Scientist: The target is a DUF6968 domain-containing protein: MPGSRFLSGSDAMIILTHRLRLQSPQGERAIEIAIHQPEPDDRCWTCAYSIGWPDRTRKSQAYGLDALQALVMALQKIGSEIYTSDHHRSGSLRAEGDERGYGFPVPQGLKDMVIGSDADLV

The starting binder is a nanobody, numbered sequentially along its chain: QVQLQESGGGLVQAGGSLRLSCAASGRTSGIFFMAWFRQTPGKEREFVAAILLKTGLTLYADSVKGRLTISRGNAKNTVSLQMNVLKPDDTAVYYCAAVRRISGGSESYWGQGTQVTVSS

Here is the predicted structure of the unmutated complex.
């Protein structure tokens, strides 16, 4: 995927936003997740995203052979990052509503980690 | 192989409505995600809406929220896009797309597209 002039996801329009809630000693905080419009790369597609963790906004991207695959890979990559985070392990992270899952699909290899309604998204 | 067939496109006046449908056939076992994209000449395909088939969870581009609605159809692996309060800027070829789980990953499939033209 190297060599694309579209590798900078900062220019792509945000197409989806999602919020989680994080409990901390300082109170409850919102965790904003943003996903950008998939854009072509020379031989593939890229889909950028961000996760607004309290101490640093995580920015990254996923790749796919077309726009849809890049989007699905981004959603699954976000799910993977949530479930492997210290915030999930400590029990501090919640869906915005009363849901017990976070609402993101995860790769098949992580299905044993998922909770609540997220099991339906694997 | 998966085949996707769109239908329901056409010409409509601004402010009007259309309903697009898409049905998947062939090797449909493992399809878990279906979506609509659209494309105007000279631009790349842009995301419109998607749905996770098992749960009905939907995702929308901000530009279409409140006007366009994706839903599961009555038949398996069928989705529709209800398009309301249409604007000339919604004129595009609308593509149905699906993702299927396979050994070692996933594959995506695209329909041939259906033209939507919104006249002022």

Where does it sit?

Colleague: On a largely hydrophobic patch. Binder F32, F33, F37 and V99 gather around a target helix bearing L68, L71, V72 and L75. The binder's CDR2 reaches target L16, D120 and L121, while its CDR3 meets target V122. Nothing here has been made or tested, so all structures and binding effects are predictions.

Scientist: Is L59->G + S106->G favourable for binding?

Colleague: It is predicted to be neutral, so the start remains the running best. In CDR2, glycine gives up leucine's packing against target L16 and L75, while CDR3's S106 had little contact to lose. The pose shifts, bringing binder F32 onto target P105 and binder L57 onto target L16 and H18, which may compensate.

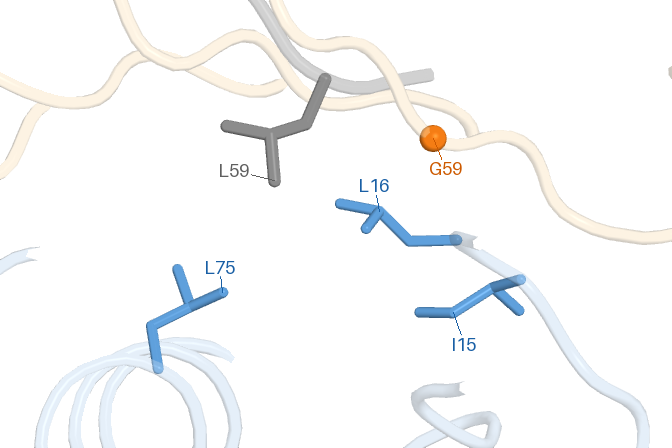
L59->G beside target I15, L16 and L75, with the old side chain gray, the new one orange and target residues blue. Each close-up shows one of several predicted models, with close polar atoms joined by dashes; a bond that most other predictions lack is treated as absent in the text.

Scientist: How would L59->N + S108->M change engagement with the target?

Colleague: Predicted engagement weakens greatly, and no reliable pose emerges. Asparagine puts a polar amide where leucine met target L16 and L75, and methionine adds bulk where CDR3 only brushed target D66, L68 and Q69. Either could be responsible.

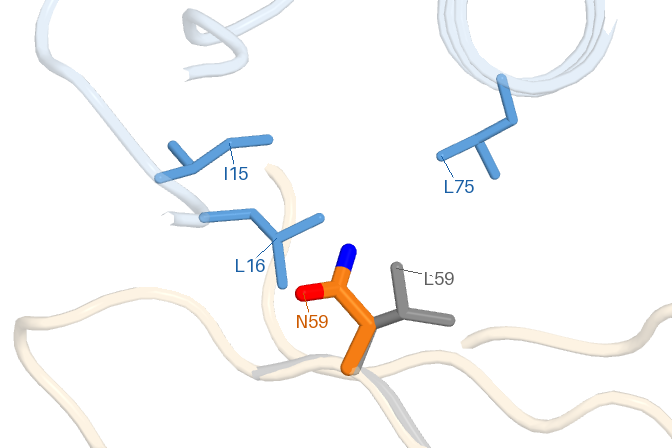
L59->N, laid onto the earlier pose, near target I15, L16 and L75.

Scientist: What would you anticipate from A97->V + R101->F?

Colleague: Essentially no change in predicted binding, so neither is kept. Both lie in CDR3. Valine meets target L68 as alanine does. Phenylalanine loses arginine's hydrogen bond to the target's V122 backbone but lies against L121 and V122 in a shifted pose, perhaps an even trade.

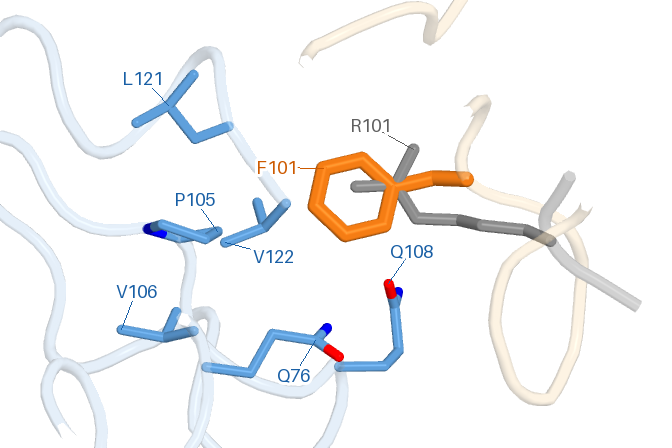
R101->F among target residues including P105, V106, L121 and V122.

Scientist: Should I expect L57->F + L59->V to boost binding?

Colleague: No, expect a decline. Phenylalanine at CDR2 position 57 settles against target G103, which leucine only grazed. The shorter valine keeps target L16 but no longer reaches L75, and binder E44 loses target W45. The new contact apparently doesn't offset the costs.

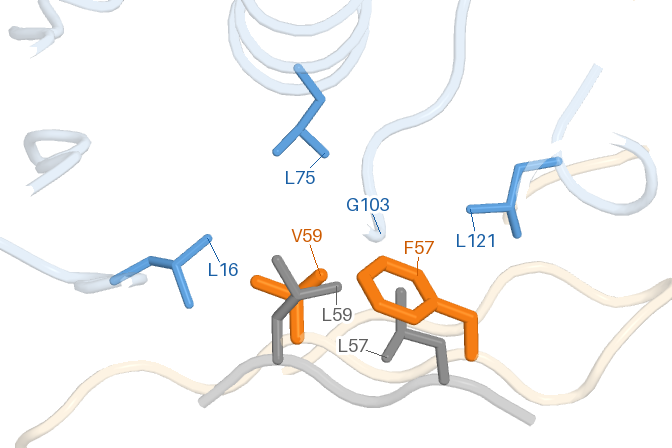
L57->F and L59->V with target L16, L75, G103 and L121.

Scientist: Would G30->S + L57->I count as favourable?

Colleague: Yes, strongly so in the predictions, and this variant becomes the running best. CDR1 position 30 has no lasting target contact with either residue. Isoleucine packs against target H18 and G103, where leucine only skimmed G103 and L121. Binder F32 also gains target P105, and binder L59 gains target I15. Branching nearer the backbone may suit this spot, though serine could contribute by shaping its loop.

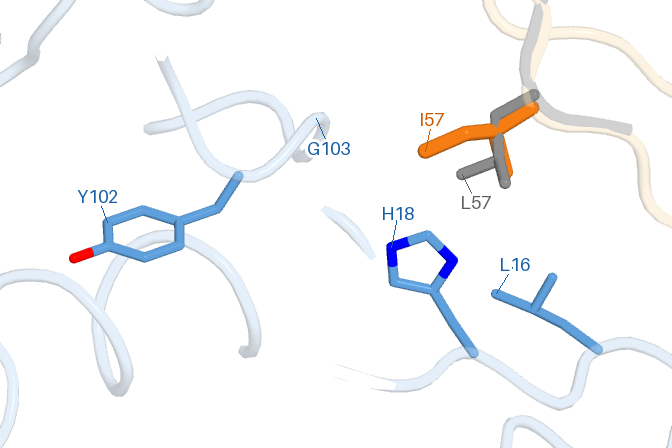
L57->I, with the old binder laid onto the new pose, near target L16, H18, Y102 and G103.

Scientist: On that design, what does F33->W + L59->F do to engagement?

Colleague: It weakens sharply in the model. F33, in CDR1, covers target L68, L71, V72 and L75, whereas tryptophan lets go of the first two and reaches P105. Phenylalanine at 59 abandons target I15 and L16. The pose moves and binder F32 loses its packing, suggesting that the larger side chains fit poorly together.

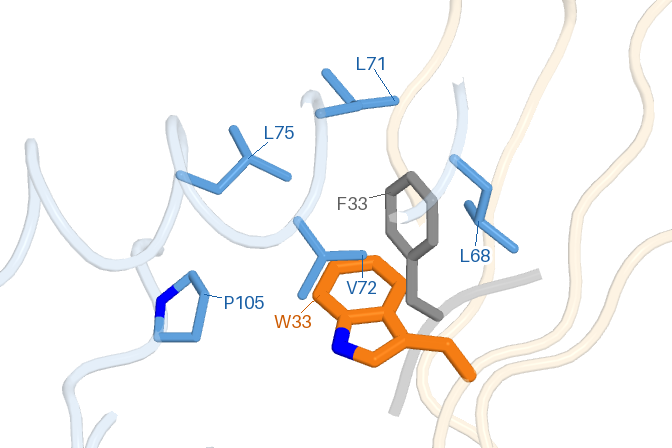
F33->W against target L68, L71, V72, L75 and P105.

Scientist: What outcome would F33->I + S108->D bring?

Colleague: A predicted decline. Isoleucine only grazes target V72 and L75, giving up the ring's broad coverage of the helix. Aspartate at 108 packs against target L68 but puts a negative charge near target D66. Lost packing and repulsion are both plausible causes.

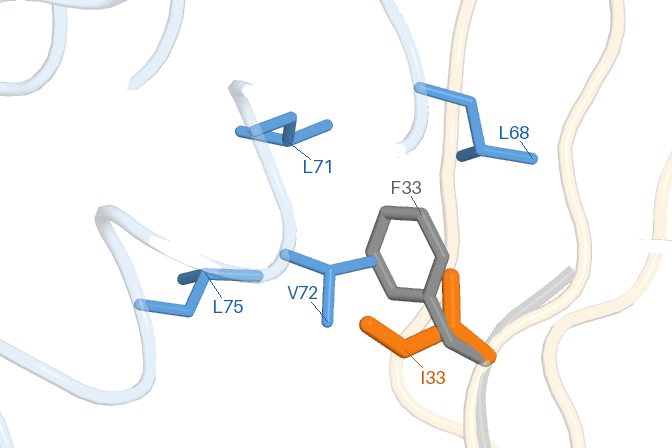
F33->I facing target L68, L71, V72 and L75.

Scientist: Is a boost likely from T55->S + S103->R?

Colleague: Yes, a boost is predicted, making this the running best. In CDR2, threonine only brushed target G103, S117 and L121. Serine sits against G103 and hydrogen-bonds to its backbone, perhaps because dropping a methyl lets it approach. Binder L52 gains target L75, and binder I57 gains target L16 and F104. The binder's own position 103, in CDR3, has no stable contact before or after, though an indirect contribution remains possible.

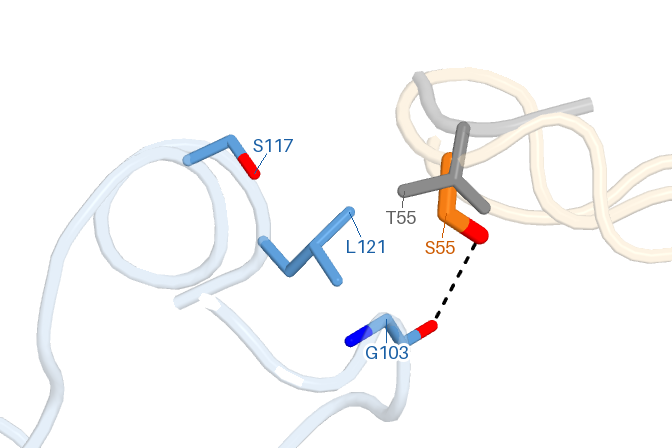
T55->S near target G103, S117 and L121.

Scientist: With those carried forward, is F32->S + V99->M favourable?

Colleague: No, it is predicted to be very unfavourable. Serine loses the ring's packing against target V72 and P105. Methionine keeps valine's contacts with target L68 and V72 and adds Q69, but the pose shifts and binder F33 and L52 shed contacts. The missing ring, the longer chain at 99, or both may unsettle the fit.

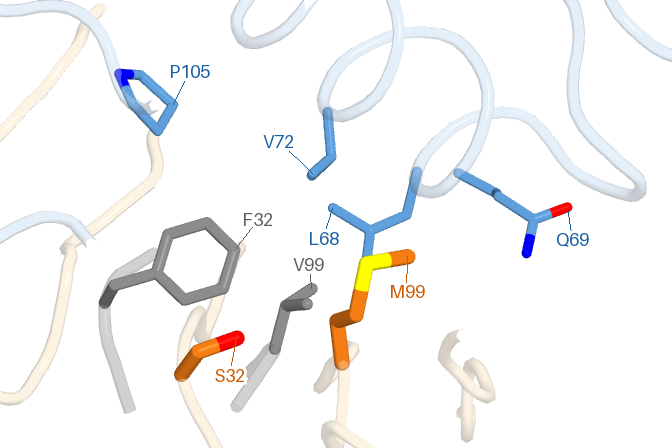
F32->S and V99->M with target L68, Q69, V72 and P105.

Scientist: How does F32->Y + R101->L affect engagement?

Colleague: Modelled engagement falls steeply. Tyrosine only skims target V72, Q76 and L121, so its hydroxyl may be awkward where phenylalanine met V72 and P105. In the running best, R101 hydrogen-bonds to the target backbone at V106 and L121 and rests on V122. Leucine holds none of these, and binder S55 loses its hydrogen bond too.

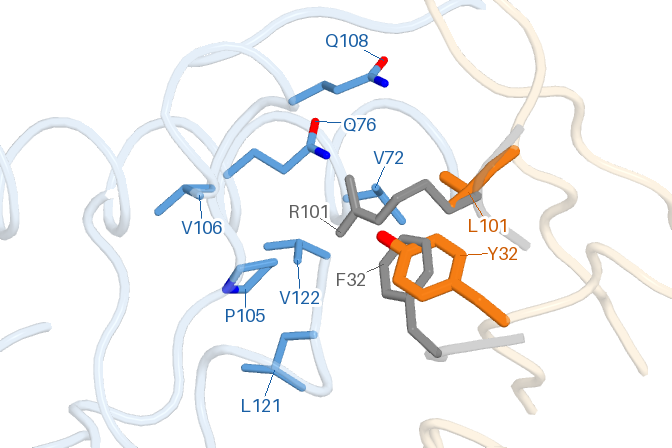
F32->Y and R101->L among target residues including V72, Q76, P105, V106, L121 and V122.

Scientist: What do you anticipate for I57->F + A97->M?

Colleague: A large predicted decline, with no dependable pose. I57 nestles among target L16, H18, G103 and F104, and A97 sits against target L68. Both replacements are bulkier, so crowding is possible, but there are no new contacts to confirm it.

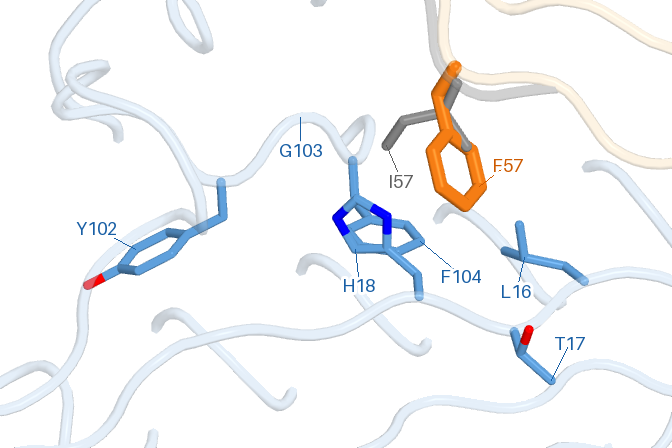
I57->F, laid onto the earlier pose, near target residues including L16, H18, G103 and F104.

Scientist: Should L59->G + V99->E boost binding?

Colleague: No, expect a large decline. Position 59 loses target I15 and L16, position 99 loses target L68 and V72, and the pose shifts. Glycine at 59 was tolerated earlier, so I suspect the glutamate, a charge facing a hydrophobic helix. That earlier variant had a different background, however.

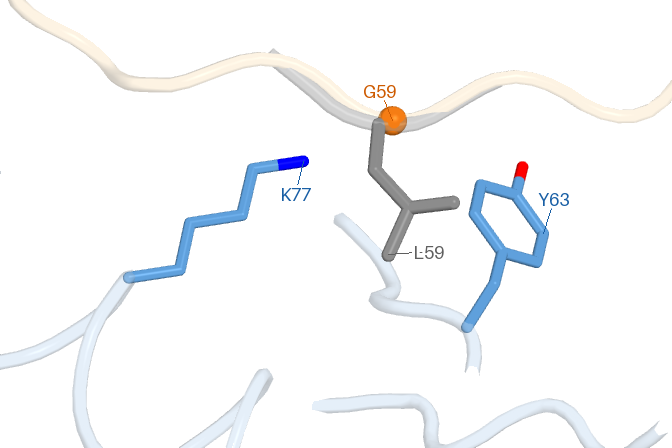
L59->G, with the old binder laid onto the new pose, near target Y63 and K77.

Scientist: Could you say whether T58->R + V99->K is favourable?

Colleague: It is strongly unfavourable in the predictions, and the binder finds no convincing placement. T58, in CDR2, only brushed target L16, while V99 packed against target L68 and V72. Burying lysine's charge there is probably costly, although the long arginine may also interfere.

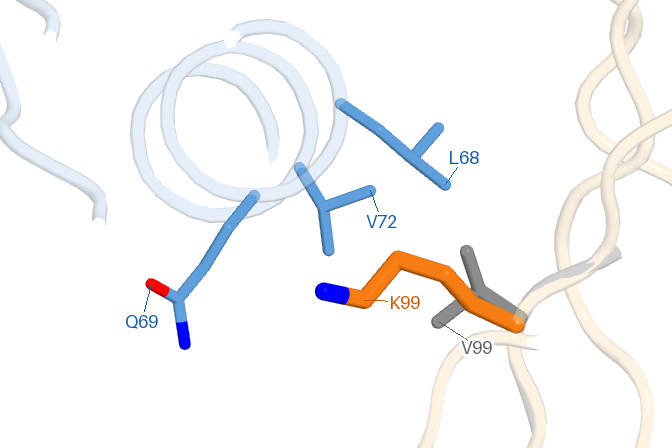
V99->K, laid onto the earlier pose, facing target L68, Q69 and V72.

Scientist: How would engagement respond to F32->Y + I57->H?

Colleague: It is computed to weaken greatly. Tyrosine again loses target P105 and only grazes V72 and Q76. The more polar histidine leaves isoleucine's place among target L16, H18, G103 and F104 and meets L121 in a shifted pose. Both tyrosine variants fare badly, but neither isolates that change.

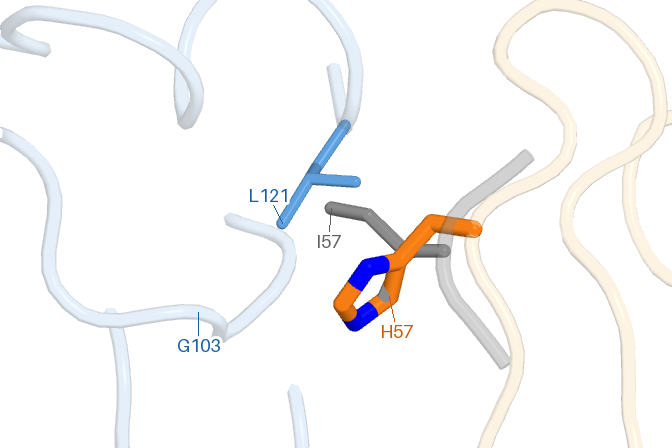
I57->H, with the old binder laid onto the new pose, near target G103 and L121.

Scientist: What outcome do you anticipate from K54->V + R101->E?

Colleague: A severe predicted decline, without a trustworthy pose. K54, in CDR2, lies against target D120 and L121, and valine removes both its reach and a positive charge beside that aspartate. Glutamate cannot donate R101's hydrogen bonds to the target backbone. Together the changes may make the binder too negative for this acidic end of the target.

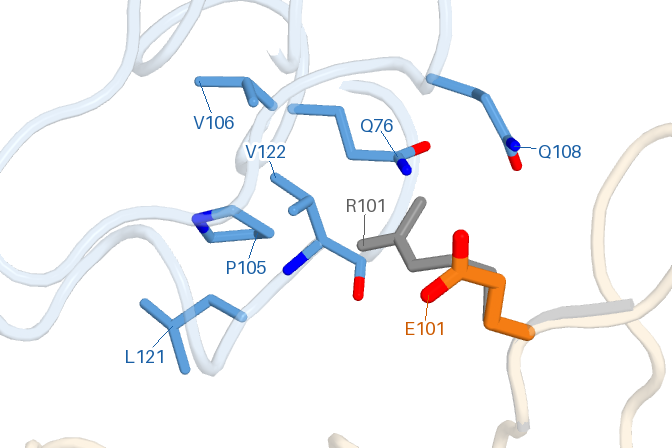
R101->E, laid onto the earlier pose, near target residues including V106, Q108, L121 and V122.

Scientist: Which design comes out best overall?

Colleague: The one carrying G30->S + T55->S + L57->I + S103->R, predicted to bind far better than the start, with a confidently modelled interface: QVQLQESGGGLVQAGGSLRLSCAASGRTSSIFFMAWFRQTPGKEREFVAAILLKSGITLYADSVKGRLTISRGNAKNTVSLQMNVLKPDDTAVYYCAAVRRIRGGSESYWGQGTQVTVSS

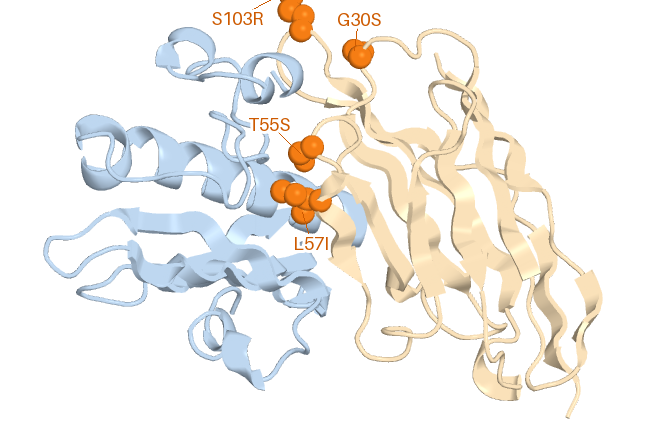
The final complex, with the target pale blue, the binder pale orange and side chains that differ from the start as orange spheres.

Scientist: So what does this target want from a binder?

Colleague: The predictions favour close hydrophobic cover of its L68, L71, V72 and L75. In the binder, that means phenylalanines at 32 and 33, compact nonpolar residues at 97 and 99, and framework support from F37, F47 and W110.

In the binder's CDR2, they favour isoleucine at 57 against target L16, H18, G103 and F104, and serine at 55 bonding to the target's G103 backbone. Binder L52 covers target L75 and P105, and binder L59 covers target I15 and L16, though it proves dispensable in one variant. Binder K54 and R101 suit the target's D120 to V122 stretch, with phenylalanine at 101 also tolerated on the starting design.

They discourage charge at binder position 99, acidic side chains near target D66 or the target's C-terminus, rings at 57, and replacing either CDR1 phenylalanine. Since every variant pairs two changes, each single-position preference remains an inference.